Side-chain swaps in a minibinder against a HigA family antidote protein

The starting design was an 81-residue minibinder modelled with three helices against a bacterial addiction module antidote protein of the HigA family. All structures and outcomes were computed rather than measured, with each swap's effect inferred from a prediction of the interface.

Target sequence: MIPKERRPTHPGEILLEEFLKPMGMSQVELARKMKVPIQRINTLINGKRDMTAETAVLLSAVLKTSPEFWMNLQVANDL

Starting design: MKEKDEKLLKLLEKSFEVAKKDLGERRAFKIMAYIILDKLSKYLPEEKVEKLYDLIEKAMEEFPEKISFKEVIEEVKKILQ

Predicted structure:
């Protein structure tokens, strides 16, 4: 069931709720696999950093998505 | 219907096809449906928000066998009119 409480549709929220949590992957593990500092992942998830093309590429390699998926989420967030 | 809503819905149709290839139909649908509810319910009158939630709940049960994502988008457009 989709919750009634409204949240921003920031790509970081999607990353946390629809990928990391179901996979049982921590932010630390994700950062390690992406070879980026953990703060970059934490700020993305908390909505304090936008999804960039570089991050979308790195994230996609780890999660087996296309970078376009993440960039589309960012565009939707900005609309 | 507002111009930004039209742009959002067109984007989500394209985004669904990308997400479907990456994640499969059911996960892709869930993510797109979440975005629709979050972006639209913030400014719609309560009556339309209720219709939108009812639509999405029904679609979650009927997708993919009885309704396509394109058909859900068309129903959302009717609510926005």
């Amino acid at each position: 069931m989709i919750p009634k409480e409204r949240r921003p549709t920031h790509p970081g929220e999607i990353l946390l709720e629809e990928f990391l949590k179901p996979m049982g992957m921590s932010q630390v593990e994700l950062a390690r696999k992406m070879k980026v500092p953990i703060q970059r992942i934490n700020t993305l998830i908390n909505g304090k950093r936008d999804m960039t093309a570089e991050t979308a590429v790195l994230l996609s390699a780890v999660l087996k998505t296309s970078p376009e998926f993440w960039m589309n989420l960012q565009v939707a967030n900005d609309l | 219907m507002k111009e930004k809503d039209e742009k959002l819905l067109k984007l989500l149709e394209k985004s669904f096809e990308v997400a479907k290839k990456d994640l499969g139909e059911r996960r892709a649908f869930k993510i797109m449906a979440y975005i629709i509810l979050d972006k639209l319910s913030k400014y719609l009158p309560e009556e339309k928000v209720e219709k939108l939630y009812d639509l999405i709940e029904k679609a979650m049960e009927e997708f993919p066998e009885k309704i396509s994502f394109k058909e859900v988008i068309e129903e959302v457009k009717k609510i926005l009119q």

Binder helix 1 lay along the target's C-terminal stretch from T65 to L79 and also reached target F19. Helix 2 crossed target I14 and E18 and continued to the loop around T9, while helix 3 met the target's N-terminus. Each new design was built from the best so far, the incumbent, and compared with it. All swaps refer to binder residues.

1. The first design combined S15A and K21R in helix 1. S15 had hydrogen-bonded to and packed against target N72, while K21 had no persistent contact. Predicted binding was stronger, and both swaps were carried forward. A15 still touched N72 without the hydrogen bond, and R21 found no regular partner. Alanine's small size and preference for helices may have helped, but neither swap was tested alone.

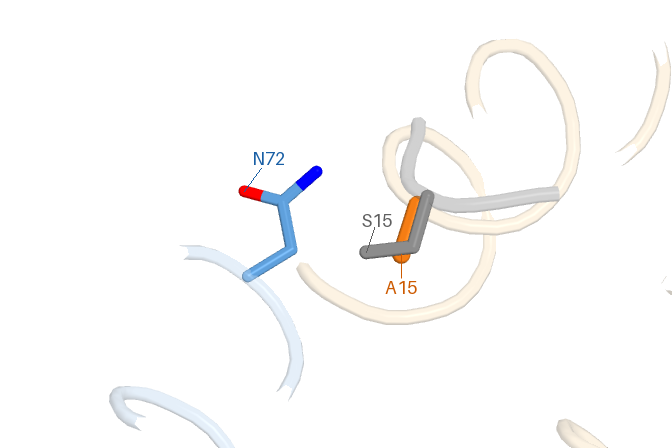
S15A beside target N72, with the old side chain in gray, the new one in orange and target residues in blue. Throughout, dashed lines are the polar contacts of just the one model drawn; some don't hold up in repeat predictions, and the text doesn't count them.

2. A15V and V18K were made together, where A15 had rested on target N72 and V18 on target E68 and F69. The pair was expected to reduce affinity sharply. V15 stayed on N72 and K18 formed a salt bridge with E68, but both position 18 and binder I31 lost contact with F69. The new charge pair probably could not repay the lost hydrophobic packing, although the branched valine may also have fitted poorly.

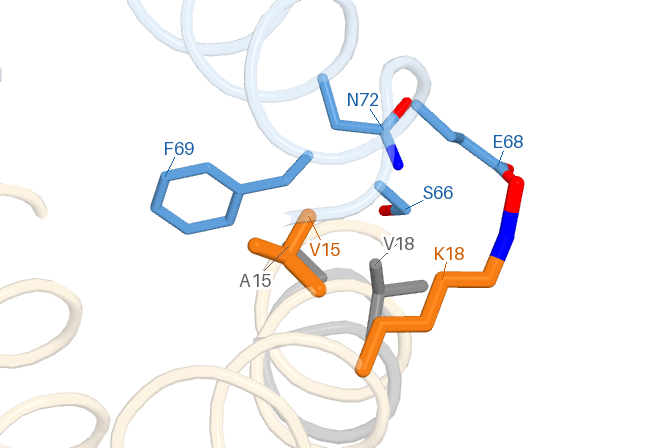
V18K and A15V with target S66, E68, F69 and N72.

3. In helix 2, R27H replaced an arginine that hydrogen-bonded to the backbone of target E18. This design ranked worse. H27 touched E18 and made a hydrogen bond of its own, but the backbone bond was gone. Arginine's reach and positive charge likely suited this acidic site better.

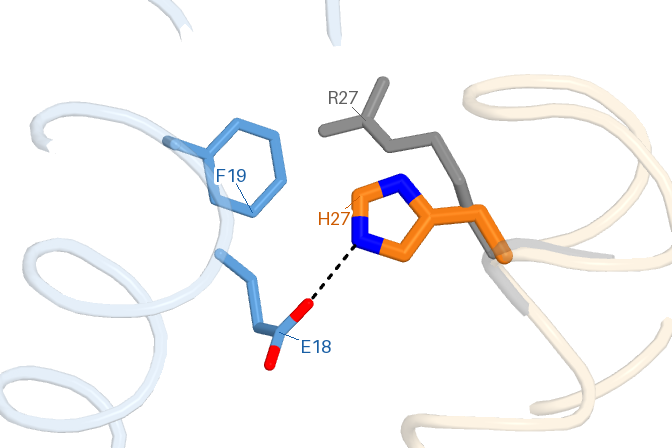
R27H with target E18 and F19.

4. A15R was paired with I35V. A15 had sat against target N72, and I35, in helix 2, had only grazed target T9, L73 and A76. The result was a much poorer predicted binder, whose placement on the target was too uncertain to assign contacts. Arginine may have been too large for the space beside N72, though the shorter residue at 35 could have contributed.

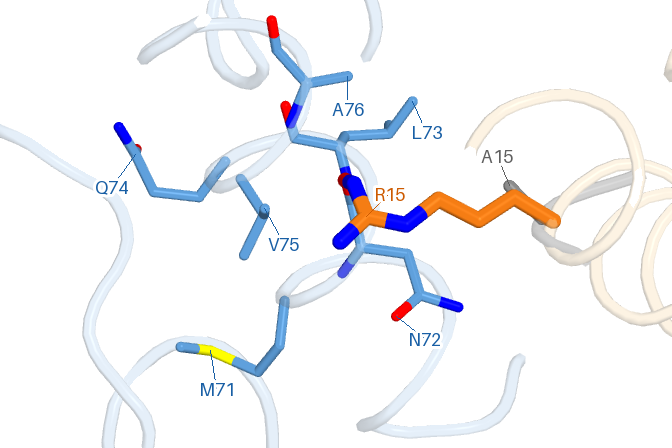
A15R with target residues M71 through A76.

5. R27E and Y34K changed two helix 2 residues, the arginine bonded to the backbone of target E18 and a tyrosine lying on target P3 and P8. The combination was computed to be unfavorable. E27 placed a negative charge near E18, while K34 moved to target E13 and I14, forming a salt bridge with E13. Binder I35 also gained packing on target T9, and binder K39 a bond to the backbone of target L79. Repulsion and the lost proline contacts plausibly outweighed these gains.

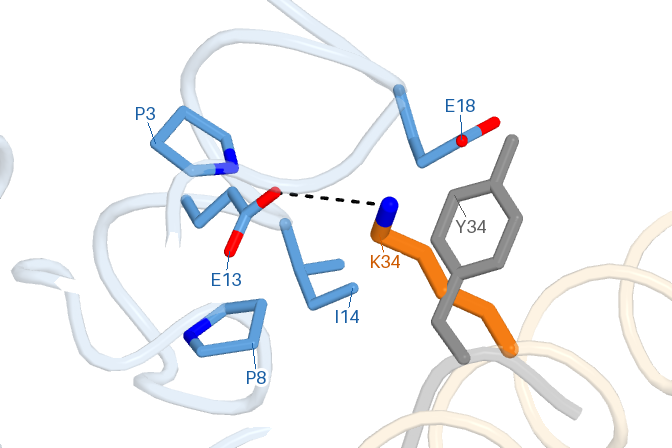
Y34K with target P3, P8, E13, I14 and E18.

6. R21E reversed the charge of a helix 1 residue that had no lasting contact with the target. Predicted binding was weaker. E21 had no such contact either, so direct interactions did not explain the result. A longer-range effect was possible, since this part of the helix lay near acidic target E68.

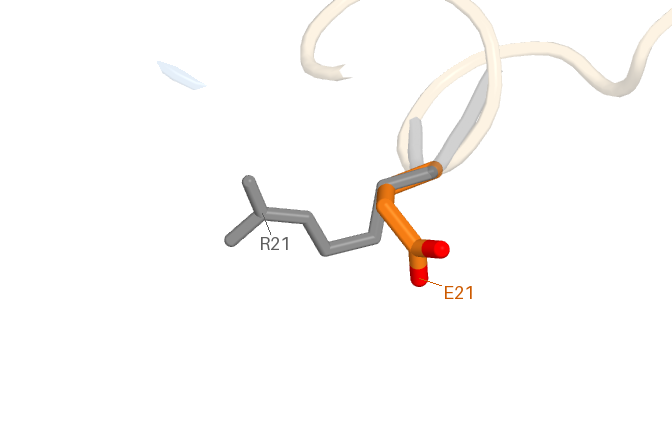
R21E, with no target residue near enough to be drawn.

7. D22N altered the helix 1 aspartate that packed on target T65 and S66 and hydrogen-bonded to both the backbone and side chain of S66. The swap was computed to be strongly unfavorable. N22 kept both bonds and touched T65 and target F69, but binder K30 lost its packing on target E18, and binder I31 on F69. S66 sits just ahead of a target helix, where a negative charge is often stabilizing, so the neutral amide may have been a weaker anchor.

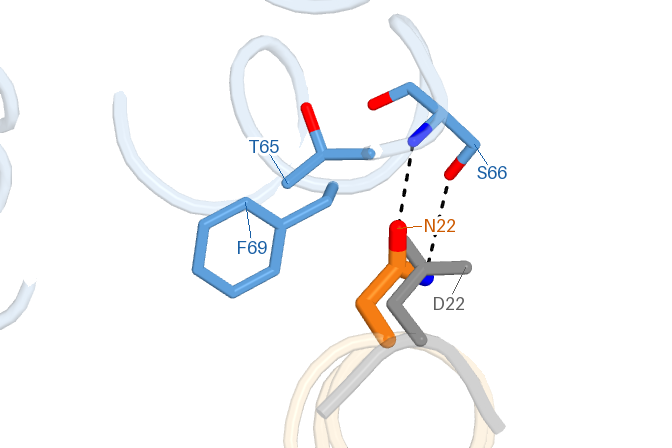
D22N with target T65, S66 and F69.

8. E57D shortened a helix 3 side chain that lay against target I2. The ranking hardly moved, and the incumbent was retained. D57 touched target M1 instead, suggesting that this peripheral site accepted either acidic residue.

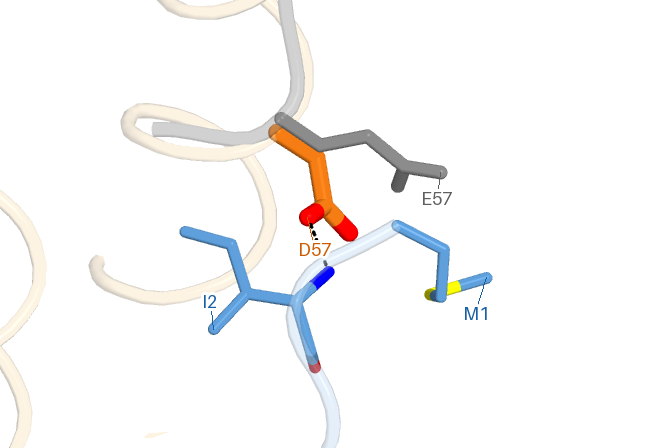
E57D with target M1 and I2.

9. In helix 1, L11M replaced a leucine packed against target V75 and A76. Predicted binding was essentially unchanged, and the swap was not kept. M11 held both contacts and reached target L79 as well, so a little more hydrophobic contact apparently added nothing.

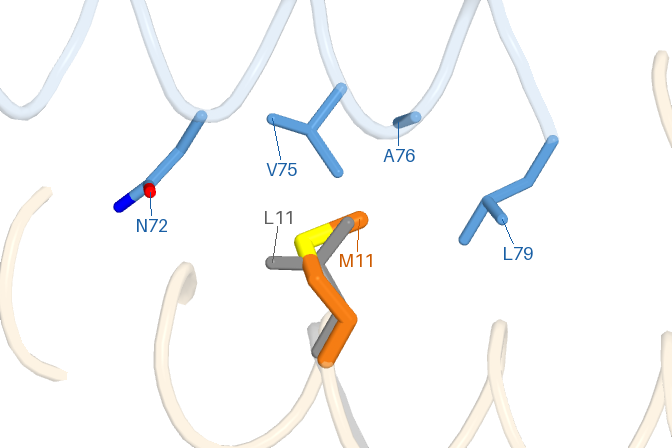
L11M with target N72, V75, A76 and L79.

10. L11H put histidine in place of the same leucine on target V75 and A76. This swap was expected to enhance affinity, and the design became the incumbent. H11 packed on target N72, V75, A76 and L79 and hydrogen-bonded to the N72 backbone. Because methionine had also reached L79 without benefit, the added interaction with N72 was the likelier source of the gain.

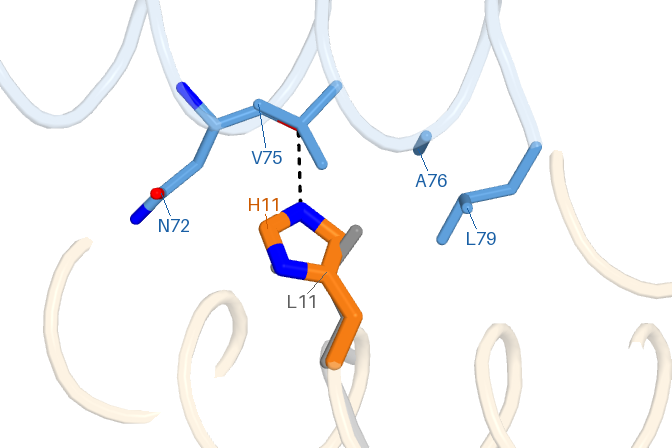
L11H with target N72, V75, A76 and L79.

11. L8A trimmed the helix 1 leucine that covered target A76 and L79. The design was a poorer predicted binder. A8 only brushed L79 and was presumably too short to cover this hydrophobic patch.

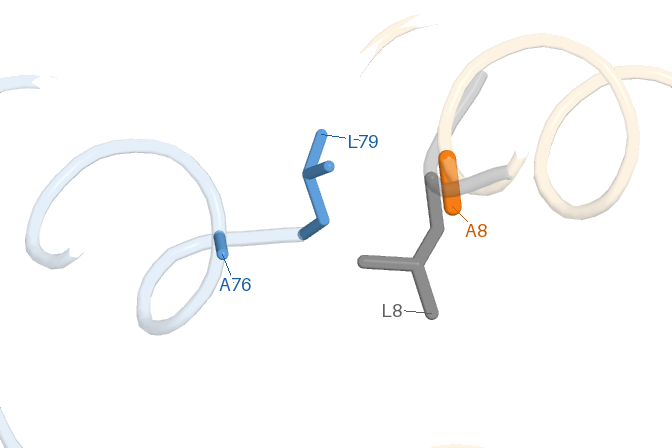
L8A with target A76 and L79.

12. L23K introduced a charge at the end of helix 1, where leucine had packed against target F19 and F69. Predicted binding was far weaker, and no reliable binding arrangement emerged. Burying a lysine against two aromatic rings would be costly, which probably accounted for the loss.

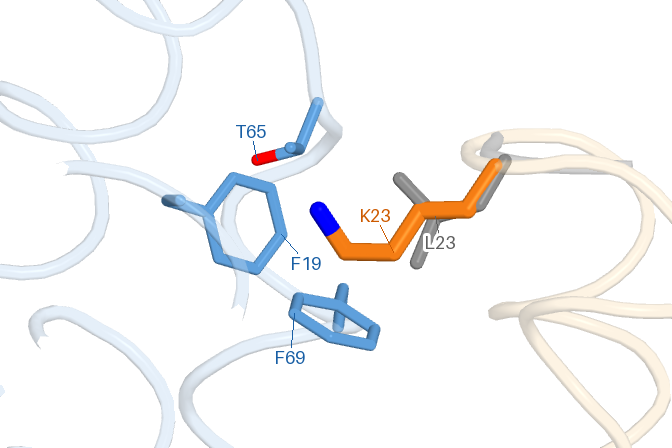
L23K laid onto the earlier design's pose, with target F19, T65 and F69.

13. E50K and Y53E were combined in helix 3. E50 had no consistent target contact, whereas Y53 lay on target K4 and hydrogen-bonded to its backbone. The design ranked about level with the incumbent, which stayed in place. K50 remained unengaged, and E53 formed a salt bridge with target R7. One interaction with this basic loop may simply have substituted for another.

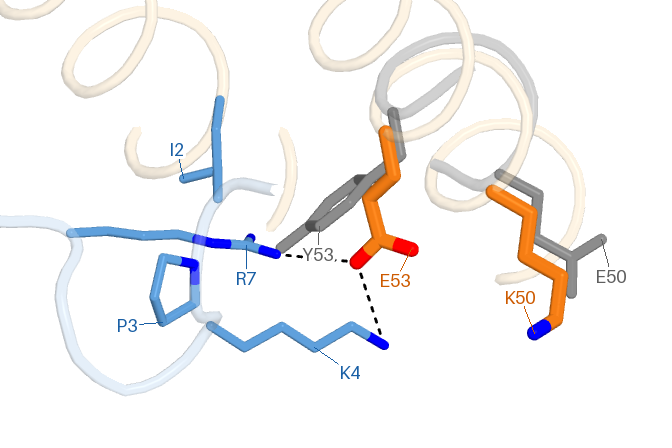
Y53E and E50K with target I2, P3, K4 and R7.

14. L23H and R27I replaced the leucine on target F19 and F69 and the arginine bonded to the backbone of target E18. Together they were computed to be highly unfavorable. H23 touched both phenylalanines and target T65, but I27 made no lasting contact, and binder D22 no longer packed on target S66. A polar ring in a hydrophobic site and the missing arginine could each have been responsible.

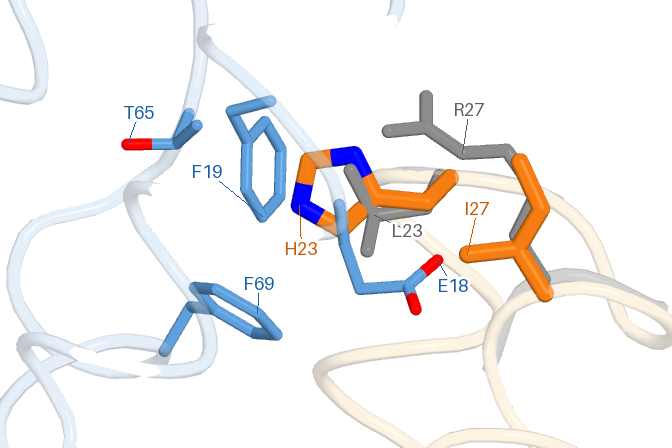
L23H and R27I with target E18, F19, T65 and F69.

15. V18Y enlarged the helix 1 valine that sat on target E68 and F69. This design ranked far below the incumbent. Y18 touched only E68, and binder R21 lost a hydrogen bond to target S66 that it made in the incumbent. Like lysine earlier, tyrosine gave up F69, suggesting that a compact hydrophobic residue fitted best.

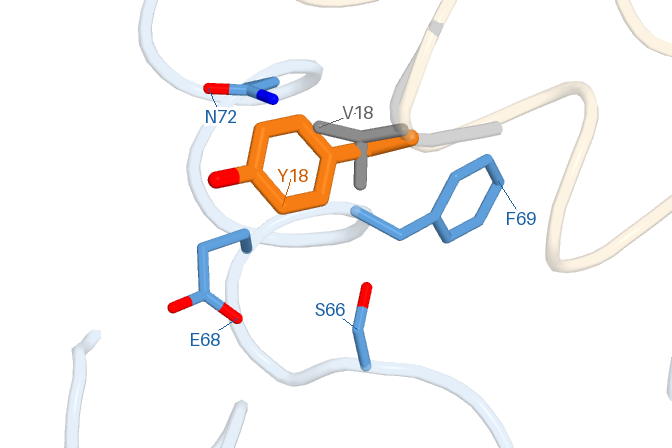
V18Y with target S66, E68, F69 and N72.

16. A15E was combined with M32P. A15 had packed against target N72, and M32, in helix 2, had lightly touched target L73. The swaps were expected to reduce affinity greatly. E15 remained on N72, P32 had no stable contact, and packing was lost between binder L8 and target A76 and between binder D22 and target S66. Proline may have distorted helix 2, glutamate may have crowded N72, or both.

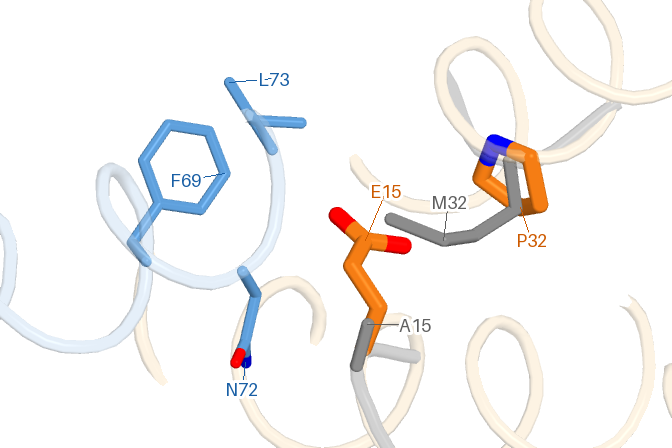
A15E and M32P with target F69, N72 and L73.

17. L8F and D22E lengthened two helix 1 residues, the leucine on target A76 and L79 and the aspartate on target T65 and S66. Predicted binding was much weaker. F8 merely skimmed its two partners. E22 kept both hydrogen bonds to S66 but left T65, and binder R21 lost its bond to S66. Both larger side chains appeared to fit less closely, though their effects could not be separated.

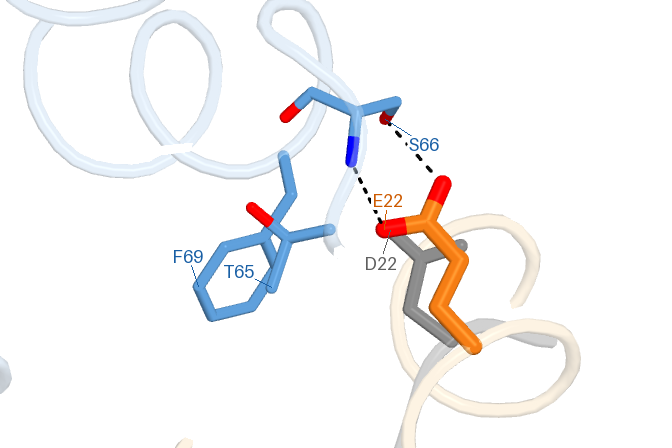
D22E with target T65, S66 and F69.

18. K39L replaced the helix 2 lysine that hydrogen-bonded to the backbone of target N77. The outcome was a considerably poorer predicted binder. L39 packed on target T9 and A76 but could not form that bond. N77 lies at the end of a helix, where exposed carbonyls probably favored a positively charged donor.

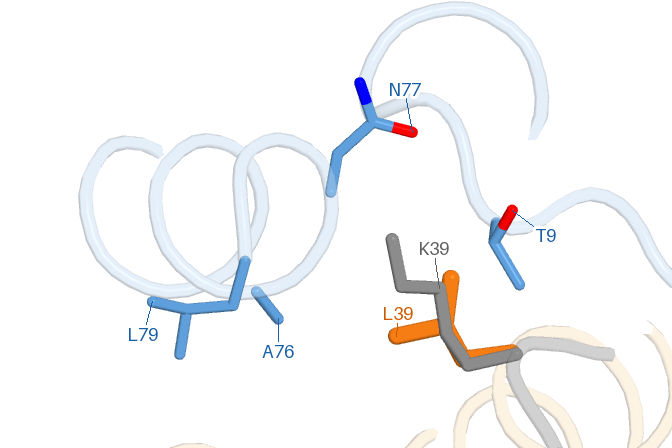
K39L with target T9, A76, N77 and L79.

19. L23Y was paired with E57M. L23 had rested on target F19 and F69, and E57 had only marginal contact with target I2. The design ranked much worse and could not be placed on the target with confidence. Tyrosine's bulk and hydroxyl were the likelier cause, given the sensitivity of position 23, but E57M was not tested separately.

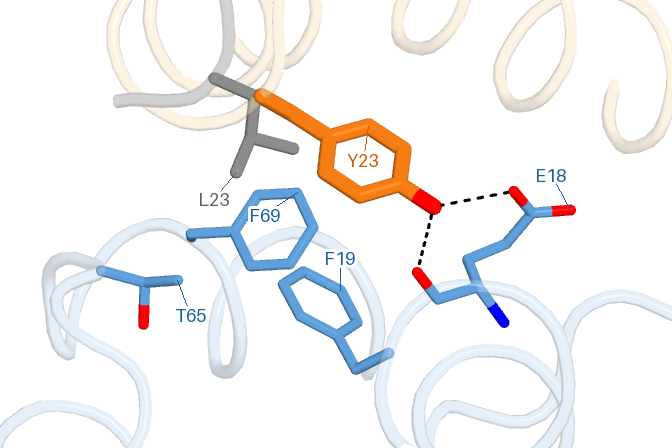
L23Y with target E18, F19, T65 and F69.

The best design overall was design 10, which carried L11H, S15A and K21R. It was a better predicted binder than the starting design, and its interface was modelled with confidence.

Final design: MKEKDEKLLKHLEKAFEVAKRDLGERRAFKIMAYIILDKLSKYLPEEKVEKLYDLIEKAMEEFPEKISFKEVIEEVKKILQ

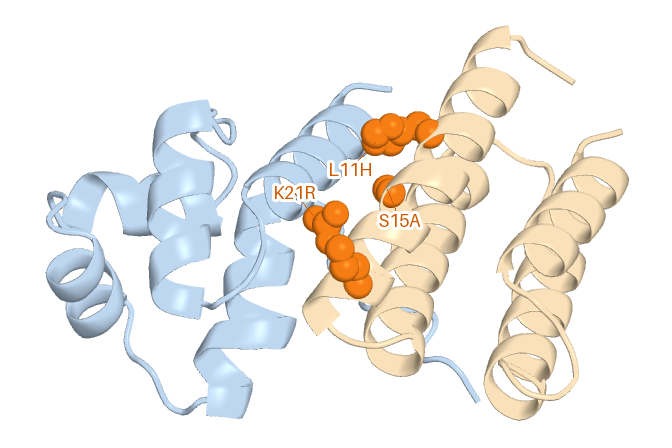
The final complex, with the target in pale blue, the binder in pale orange and side chains that differ from the start as orange spheres.

The predictions favored a closely fitted hydrophobic center around target F19 and F69, supplied by binder V18, A19, L23 and I31. Every design with a longer residue at 18, or a charged or aromatic one at 23, ranked far worse. Along the target's C-terminal helix, they favored leucine at binder position 8, a histidine at 11 that both packed and bonded to the backbone of target N72, and a small residue at 15, although larger ones there were tested only alongside other swaps.

Around this center, the predictions favored charged residues bonded to the target backbone: binder D22 at S66, R27 at E18 and K39 at N77. Arginine was also preferred to glutamate at binder position 21, while helix 3 tolerated some changes facing the target's N-terminus. They argued against neutralizing binder D22 or K39, bringing negative charge toward target E18, and trading packing on target F69 for a new salt bridge.